Client: The target is 6,7-dimethyl-8-ribityllumazine synthase from Verminephrobacter eiseniae.

Target sequence: MFGADKGTADRLDGKKLHIGIVQARFNSGITNALAAACCAELLALGVQDKHIMQVQVPGALEIPVALQAMAERNHYDALIALGCIIRGQTYHFELVANESGAGVTRLALDYQIPIANAIITVENLEQAIARQSEKGADAARVAVEMANLLDALS

Starting minibinder: GIQQQIGETKAYLDELSALFVKYAAAAFASKSKEEKKDLDEKAEEVLQTQNEQNKLLQELKALAQ

Computed backbone of the complex, before any changes:
């Protein structure tokens, strides 16, 4: 018979967490909305505003190097990548999506730091607009939950 | 000069940000398929202009170094 787990609120408690955010400027209308939703959710989860560090980079391909610089500081409990790649805007849609995603995944493993990846890849602008708030907020929740999980496992 | 162009480009990007939010929010709230399509197209034009201006800004900053 199943045991009940009532620790969900503790898993999403951000009060003591330091969060780093790297936001791509490419498609800034979308990435600004991702960032707004993400920061609003971090604050709602208890992350203190002074513990959120946000930087911007030109595009999704530049996100991994900025994340690496943050990871090397060993000050953050989790990192968040915010970006938007829309098919048809770049000749190399699949390359940009695959290389940015692979870079983020490699860094999380190499530095043993959770990185919530909200580099969204969509077929058109309508999809991006429809998803931007949910994906931004989800990234914040993933970052907080994973930071708390890894702390509990250490 | 380059510094003035950087400042002008940043100011334009601020204006484009407000405009994008206006069109995207109106498109999301619209109940008319025709109106929503028109607003989405305007938002897409603004986004494309933002991308061009962000690329220009990156080039100007590289020249200023």
């Amino acid at each position: 018979m199943f045991g009940a787990d009532k620790g969900t609120a503790d898993r999403l408690d951000g009060k003591k967490l330091h969060i780093g955010i790297v936001q791509a400027r490419f498609n800034s209308g979308i990435t600004n909305a991702l960032a707004a939703a993400c920061c609003a959710e971090l604050l709602a989860l208890g992350v203190q505003d002074k513990h959120i560090m946000q930087v911007q980079v030109p595009g999704a391909l530049e996100i991994p190097v900025a994340l690496q610089a943050m990871a090397e500081r060993n000050h953050y409990d989790a990192l968040i990548a915010l970006g938007c790649i829309i098919r048809g805007q770049t000749y190399h849609f699949e390359l940009v999506a695959n290389e940015s995603g692979a870079g983020v995944t490699r860094l999380a493993l190499d530095y043993q730091i959770p990185i919530a990846n909200a580099i969204i890849t969509v077929e058109n602008l309508e999809q991006a607009i429809a998803r931007q708030s949910e994906k931004g907020a989800d990234a914040a929740r993933v970052a907080v939950e994973m930071a708390n999980l890894l702390d509990a496992l250490s | 000069g380059i510094q003035q162009q950087i400042g002008e480009t940043k100011a334009y990007l601020d204006e484009l940000s407000a405009l994008f939010v206006k069109y995207a929010a109106a498109a999301f709230a619209s109940k008319s398929k025709e109106e929503k399509k028109d607003l989405d197209e305007k938002a897409e034009e603004v986004l494309q202009t933002q991308n061009e201006q962000n690329k220009l800004l990156q080039e100007l900053k590289a020249l200023a170094q």

Consultant: All structures and binding effects here are computed predictions, not measurements.

Client: The first round is E44D+L47Y. What does it do?

Consultant: In the binder's second helix, Glu44 rests against target Leu125 and Leu47 against target Asn27. The variant is predicted to bind more weakly than the starting design, which remains the parent, the best design so far. It cannot be placed reliably, so I can only suggest that aspartate is too short or tyrosine too bulky.

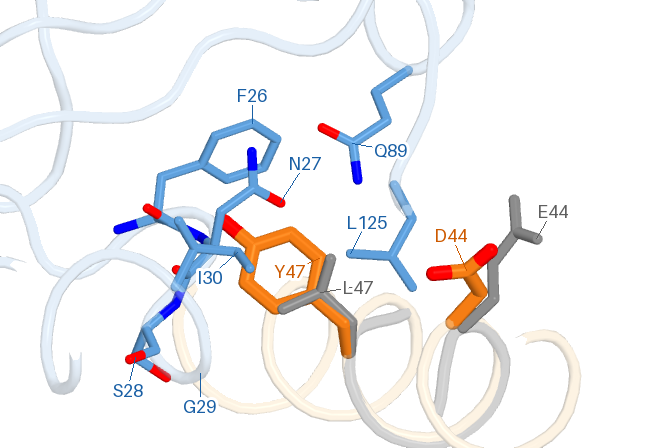
E44D+L47Y is overlaid on the parent's pose near target Asn27 and Leu125, with old side chains gray, new ones orange and target residues blue. Only one of the repeated predictions is pictured each time, with dashes for its possible hydrogen bonds; the description keeps to bonds found in a majority of the models.

Client: What about L47N+Q58Y?

Consultant: These replace the leucine beside target Asn27 and the glutamine touching target Pro58. The result is a poorer predicted binder with an uncertain position. Asparagine is about leucine's size but polar and less suited to a helix, which may matter, though either substitution could be responsible.

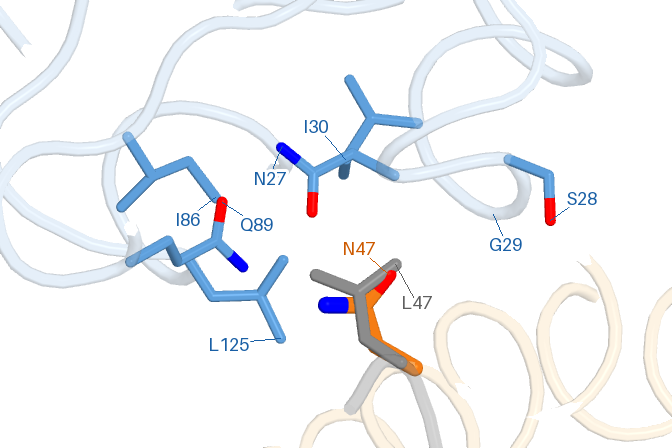
L47N is shown near target Asn27, Gly29 and Ile30.

Client: How does L47S+Q50G fare?

Consultant: Binder Leu47 meets target Asn27, and a turn later binder Gln50 hydrogen-bonds to the backbone of target Gly29. Predicted binding is weaker, and no dependable pose emerges. Serine offers little packing surface, while glycine removes the hydrogen-bonding side chain and may loosen the helix.

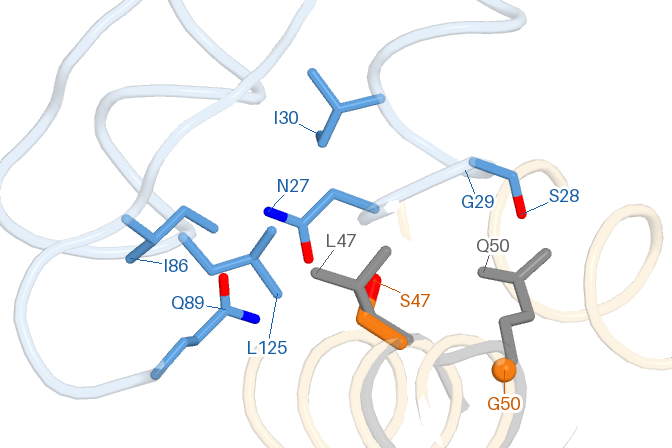
L47S+Q50G is laid onto the parent's pose beside target Asn27 and Gly29.

Client: And E44I+Q58M?

Consultant: The parent's Glu44 and Gln58 lie against target Leu125 and Pro58, respectively. This pair is predicted to bind more weakly, with its contacts unresolved. Both target residues are nonpolar, but making their partners more hydrophobic does not seem to be enough.

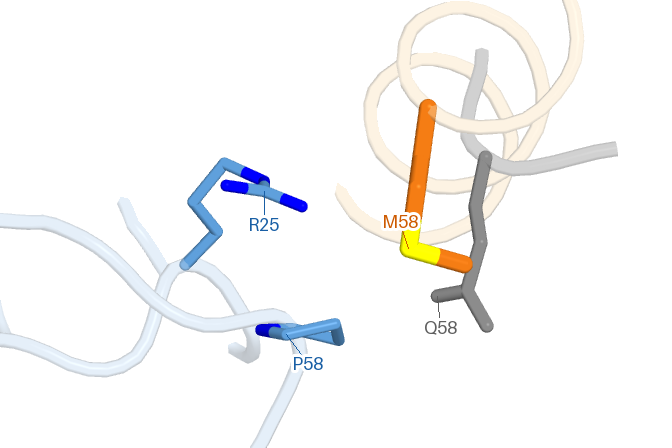
Q58M appears with target Arg25 and Pro58.

Client: What happens with F20S+L47F?

Consultant: Phe20, in the binder's first helix, covers target Gly29, Ile30, Leu125 and Ile129, while binder Leu47 touches target Asn27. This is a poorer predicted binder, without a settled placement. Serine probably leaves that hydrophobic patch uncovered, and a ring at position 47 apparently cannot compensate.

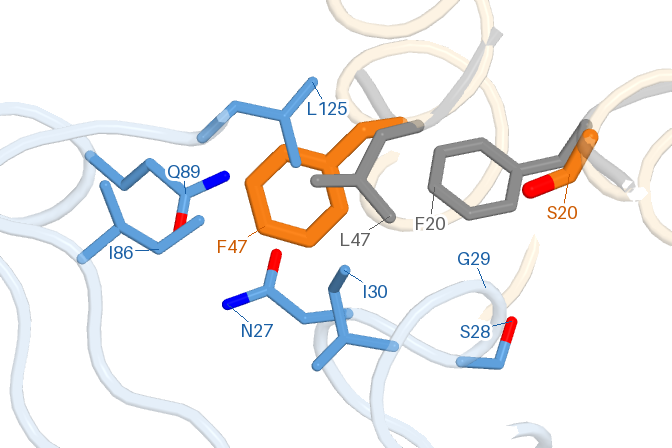
F20S+L47F is superimposed on the parent's pose near target Asn27, Ile30 and Leu125.

Client: How about F20L+N54K?

Consultant: Along with the ring on that patch, this replaces binder Asn54, which touches target Arg25 and hydrogen-bonds to target Ser28. The variant is expected to bind more weakly, and its pose is unclear. Leucine may fill the patch less fully, and lysine would bring positive charge near the arginine.

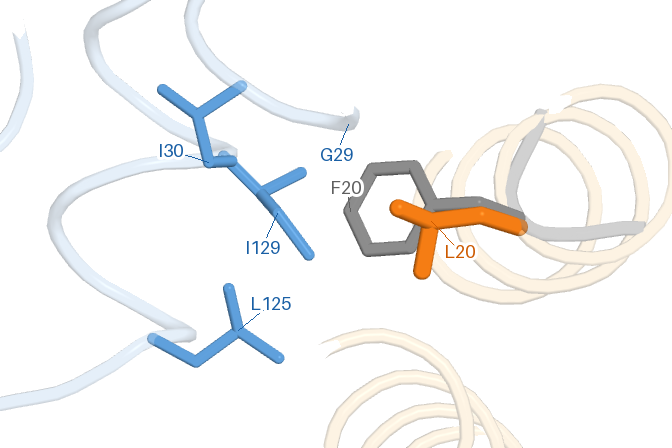
F20L is set in the parent's pose among target Gly29, Ile30, Leu125 and Ile129.

Client: What does G7A+Q58Y give?

Consultant: Binder Gly7 makes no consistent contact with the target, and binder Gln58 meets target Pro58. The pair gives a poorer predicted binder with no trustworthy pose. Alanine usually stabilizes a helix relative to glycine, so suspicion falls on the tyrosine, although this round does not separate them.

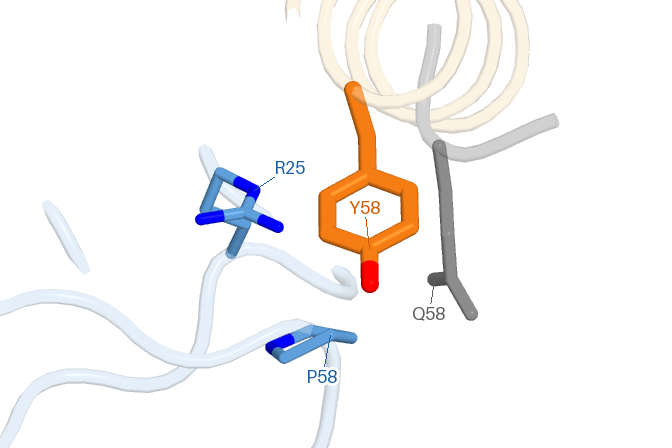
Q58Y is shown beside target Arg25 and Pro58.

Client: What is the effect of F28Q?

Consultant: Phe28, late in the binder's first helix, has no regular partner on the target. With glutamine there, the design is predicted to bind more weakly. Its placement is uncertain, and the contacts do not explain the loss.

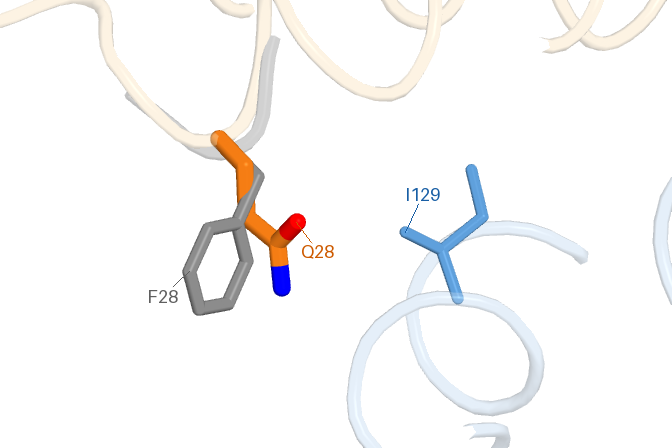
F28Q is overlaid on the parent's pose near target Ile129.

Client: How does E44V+L47T compare with the parent?

Consultant: The original side chains lean on target Leu125 and Asn27. Replacing them yields a poorer predicted binder whose contacts cannot be assigned. Valine and threonine both branch close to the backbone, so they may reach less far and support the second helix less well.

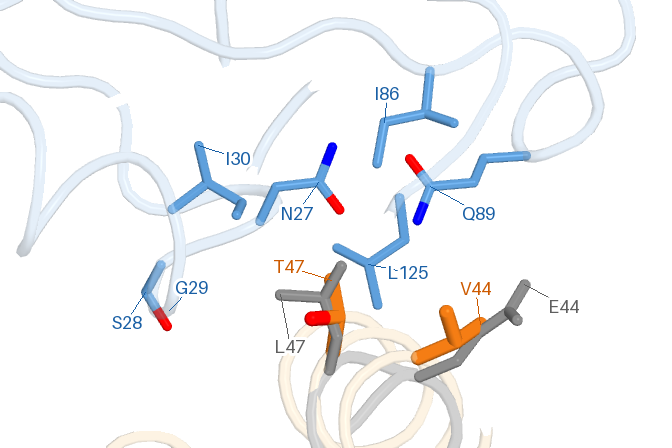
E44V+L47T is laid onto the parent's pose by target Asn27 and Leu125.

Client: And N51W?

Consultant: Binder Asn51 sits against target Phe26 and hydrogen-bonds to both the backbone and side chain of target Asn27. Tryptophan weakens predicted binding and leaves the pose in doubt. A small amide can donate and accept hydrogen bonds at once, an arrangement the large indole probably cannot reproduce.

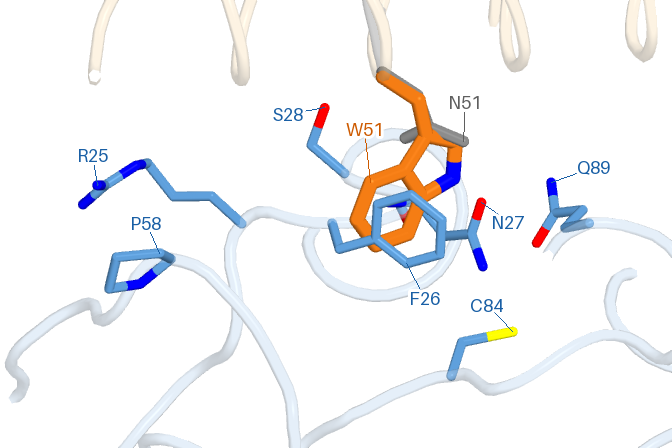
N51W is superimposed on the parent's pose near target Phe26 and Asn27.

Client: What comes of F20S+N54K?

Consultant: Binder Phe20 covers the patch around target Ile30, and binder Asn54 contacts target Arg25 and Ser28. This variant is predicted to bind more weakly and finds no clear position. Lost hydrophobic packing and a lost hydrogen bond are both plausible causes.

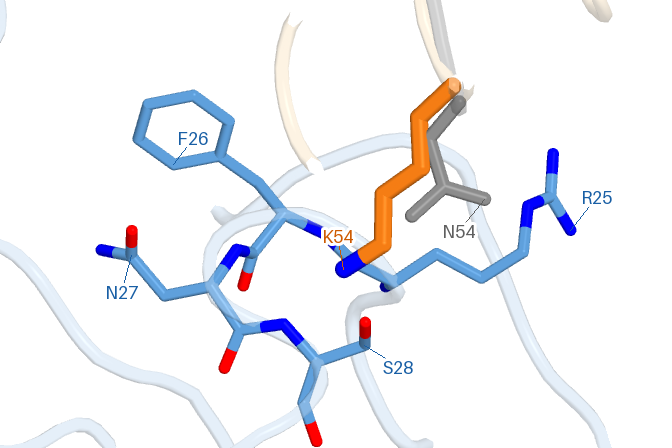
N54K is set in the parent's pose beside target Arg25 and Ser28.

Client: And F20D+N54S at the same positions?

Consultant: The same hydrophobic contacts and hydrogen bond to target Ser28 are involved. It is a poorer predicted binder, again without reliable geometry. Burying a charged aspartate against nonpolar side chains would be costly, and serine may fall short of the asparagine's partner.

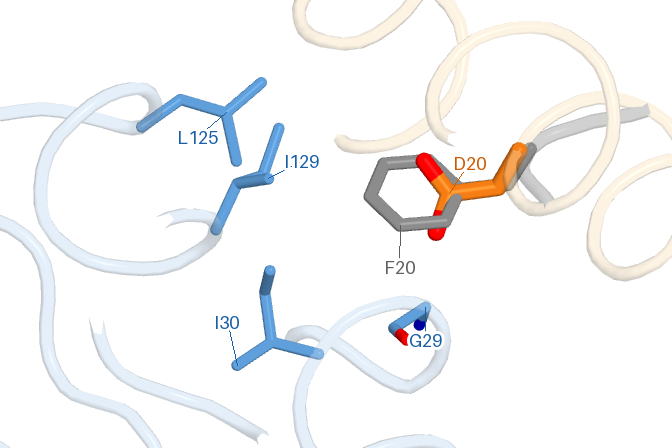
F20D is overlaid on the parent's pose among target Gly29, Ile30, Leu125 and Ile129.

Client: What about L47V+Q58V?

Consultant: Binder Leu47 and Gln58 reach target Asn27 and Pro58, respectively. With valines, modelled binding is weaker and the interface is undefined. Position 47 stays hydrophobic, so the cost may lie in shorter reach or lower helix preference at either site.

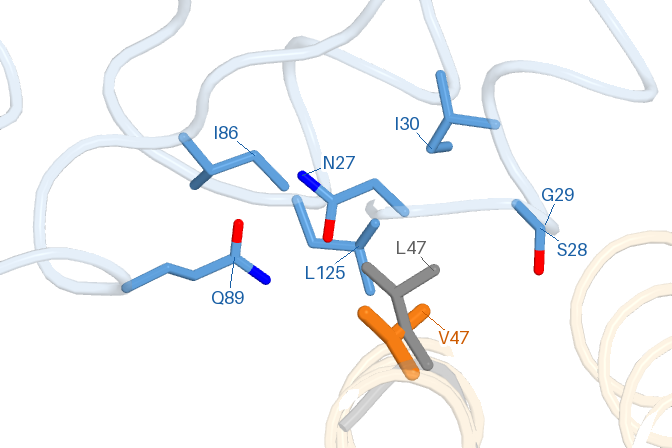
L47V is laid onto the parent's pose near target Asn27 and Gly29.

Client: How does Q4E+L47S turn out?

Consultant: Binder Gln4 has no persistent target contact, whereas binder Leu47 adjoins target Asn27. The design is predicted to bind more weakly, with no firm placement. Every variant replacing Leu47 fares worse, which suggests leucine suits the site, but each carries a second substitution.

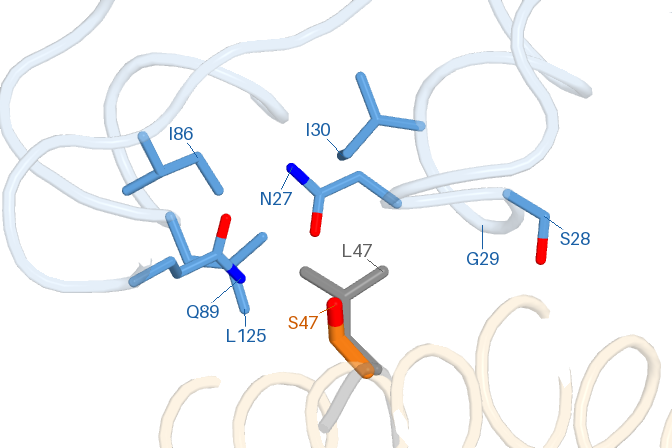
L47S is superimposed on the parent's pose by target Asn27, Gly29 and Ile30.

Client: What does Q58F do?

Consultant: It replaces only the glutamine touching target Pro58, and it makes a poorer predicted binder. Aromatic rings can stack on proline, but no convincing pose supports that here. Together with the tyrosine, methionine and valine variants, this hints that the site prefers a flexible, polar side chain.

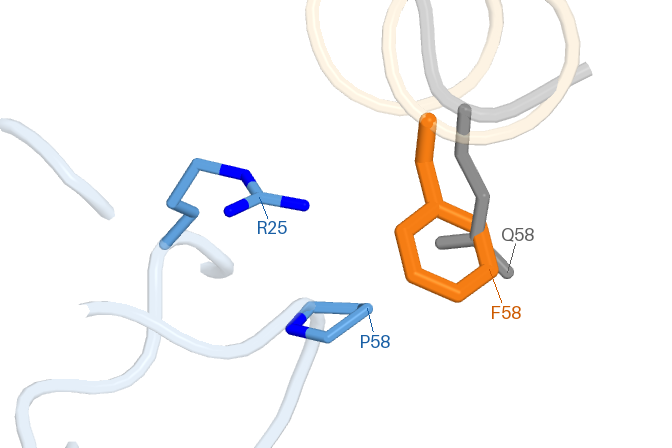
Q58F is set in the parent's pose beside target Arg25 and Pro58.

Client: And Q50L+N51Y?

Consultant: Binder Gln50 hydrogen-bonds to the backbone of target Gly29, while binder Asn51 bonds to target Asn27 and touches target Phe26. The variant is expected to bind more weakly, so the starting design is still the parent. Its contacts are uncertain, but removing both amides probably disrupts the hydrogen bonds that align the second helix.

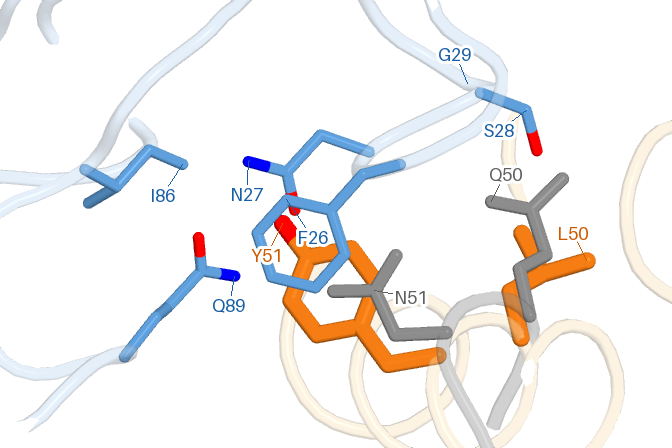
Q50L+N51Y is overlaid on the parent's pose near target Phe26, Asn27 and Gly29.

Client: What happens with S17Q+F28Q?

Consultant: In the binder's first helix, Ser17 only grazes target Asn32, and Phe28 has no lasting contact. This design is predicted to bind far more tightly and becomes the parent, carrying both substitutions forward.

Binder Gln17 lies against target Asn32 and hydrogen-bonds to it and to the backbone of target Gly29. Binder Gln28 meets target Ile129, and elsewhere binder Lys36 gains a salt bridge to target Glu126. Glutamine's extra length probably lets position 17 reach partners that serine cannot. Since F28Q alone weakens predicted binding, adding S17Q makes the difference, though whether Gln28 helps once Gln17 is present remains open.

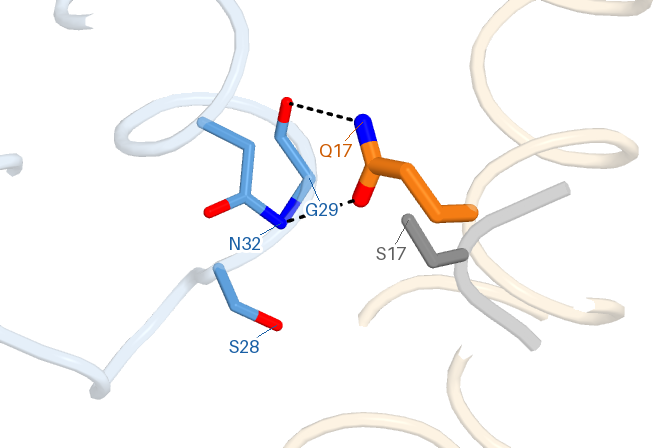
S17Q is shown with target Ser28, Gly29 and Asn32.

Client: How does D40Y fare on that parent?

Consultant: Asp40, in the binder's second helix, holds its negative charge close to that of target Glu126. The variant is a better predicted binder, and the substitution is kept. Binder Tyr40 rests against target Glu126 and Ile129, while binder Lys36 loses its packing and salt bridge with that glutamate. Relieving the repulsion and adding a broad ring for packing probably outweigh that loss.

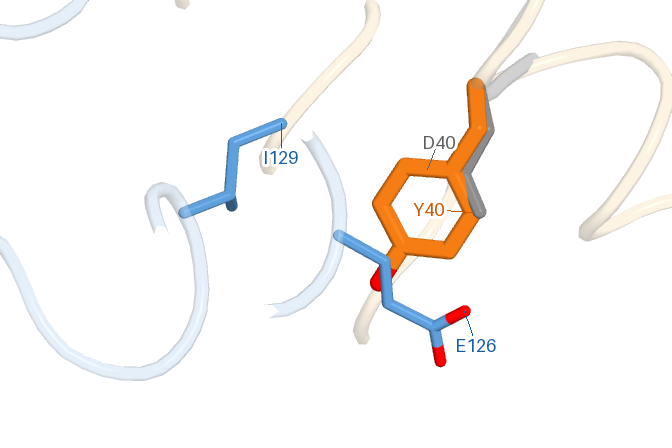
D40Y appears beside target Glu126 and Ile129.

Client: Which design is best overall?

Consultant: The one carrying S17Q+F28Q+D40Y. It is predicted to bind far more tightly than the starting design, and its interface is modelled with confidence.

Final sequence: GIQQQIGETKAYLDELQALFVKYAAAAQASKSKEEKKDLYEKAEEVLQTQNEQNKLLQELKALAQ

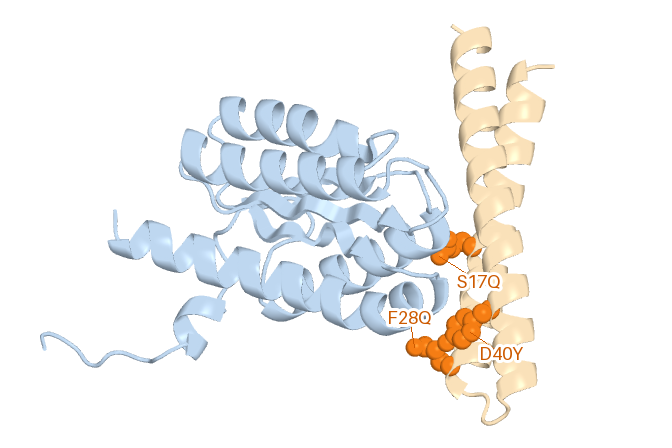
The whole final complex is shown with the target pale blue, the binder pale orange and the side chains changed by S17Q+F28Q+D40Y as orange spheres.

Client: What does this target want from a binder?

Consultant: The predictions favor hydrophobic packing alongside a set of neutral hydrogen-bonding side chains. Binder Phe20 supplies a large nonpolar ring over target Gly29, Ile30, Leu125 and Ile129. Around it, binder Ala24, Gln28 and Tyr40 meet target Ile129, binder Glu44 reaches target Leu125, and binder Leu47 lies against target Asn27 and Gly29. At position 40, beside target Glu126, an uncharged aromatic is favored over aspartate.

The polar part favors amides of suitable length. Binder Gln17 and Gln50 reach the backbone of target Gly29, with the former also bonding to target Asn32. The binder's shorter Asn51 and Asn54 bond to target Asn27 and Ser28, respectively, and its Gln58 now rests against target Arg25.

The clearest things to avoid are tryptophan at binder position 51, phenylalanine at 58, and F28Q without S17Q. The predictions also lean against shrinking or charging position 20, replacing Leu47, putting lysine at 54, and placing glycine or beta-branched residues on the second helix's contact face, although those lessons rest on paired substitutions.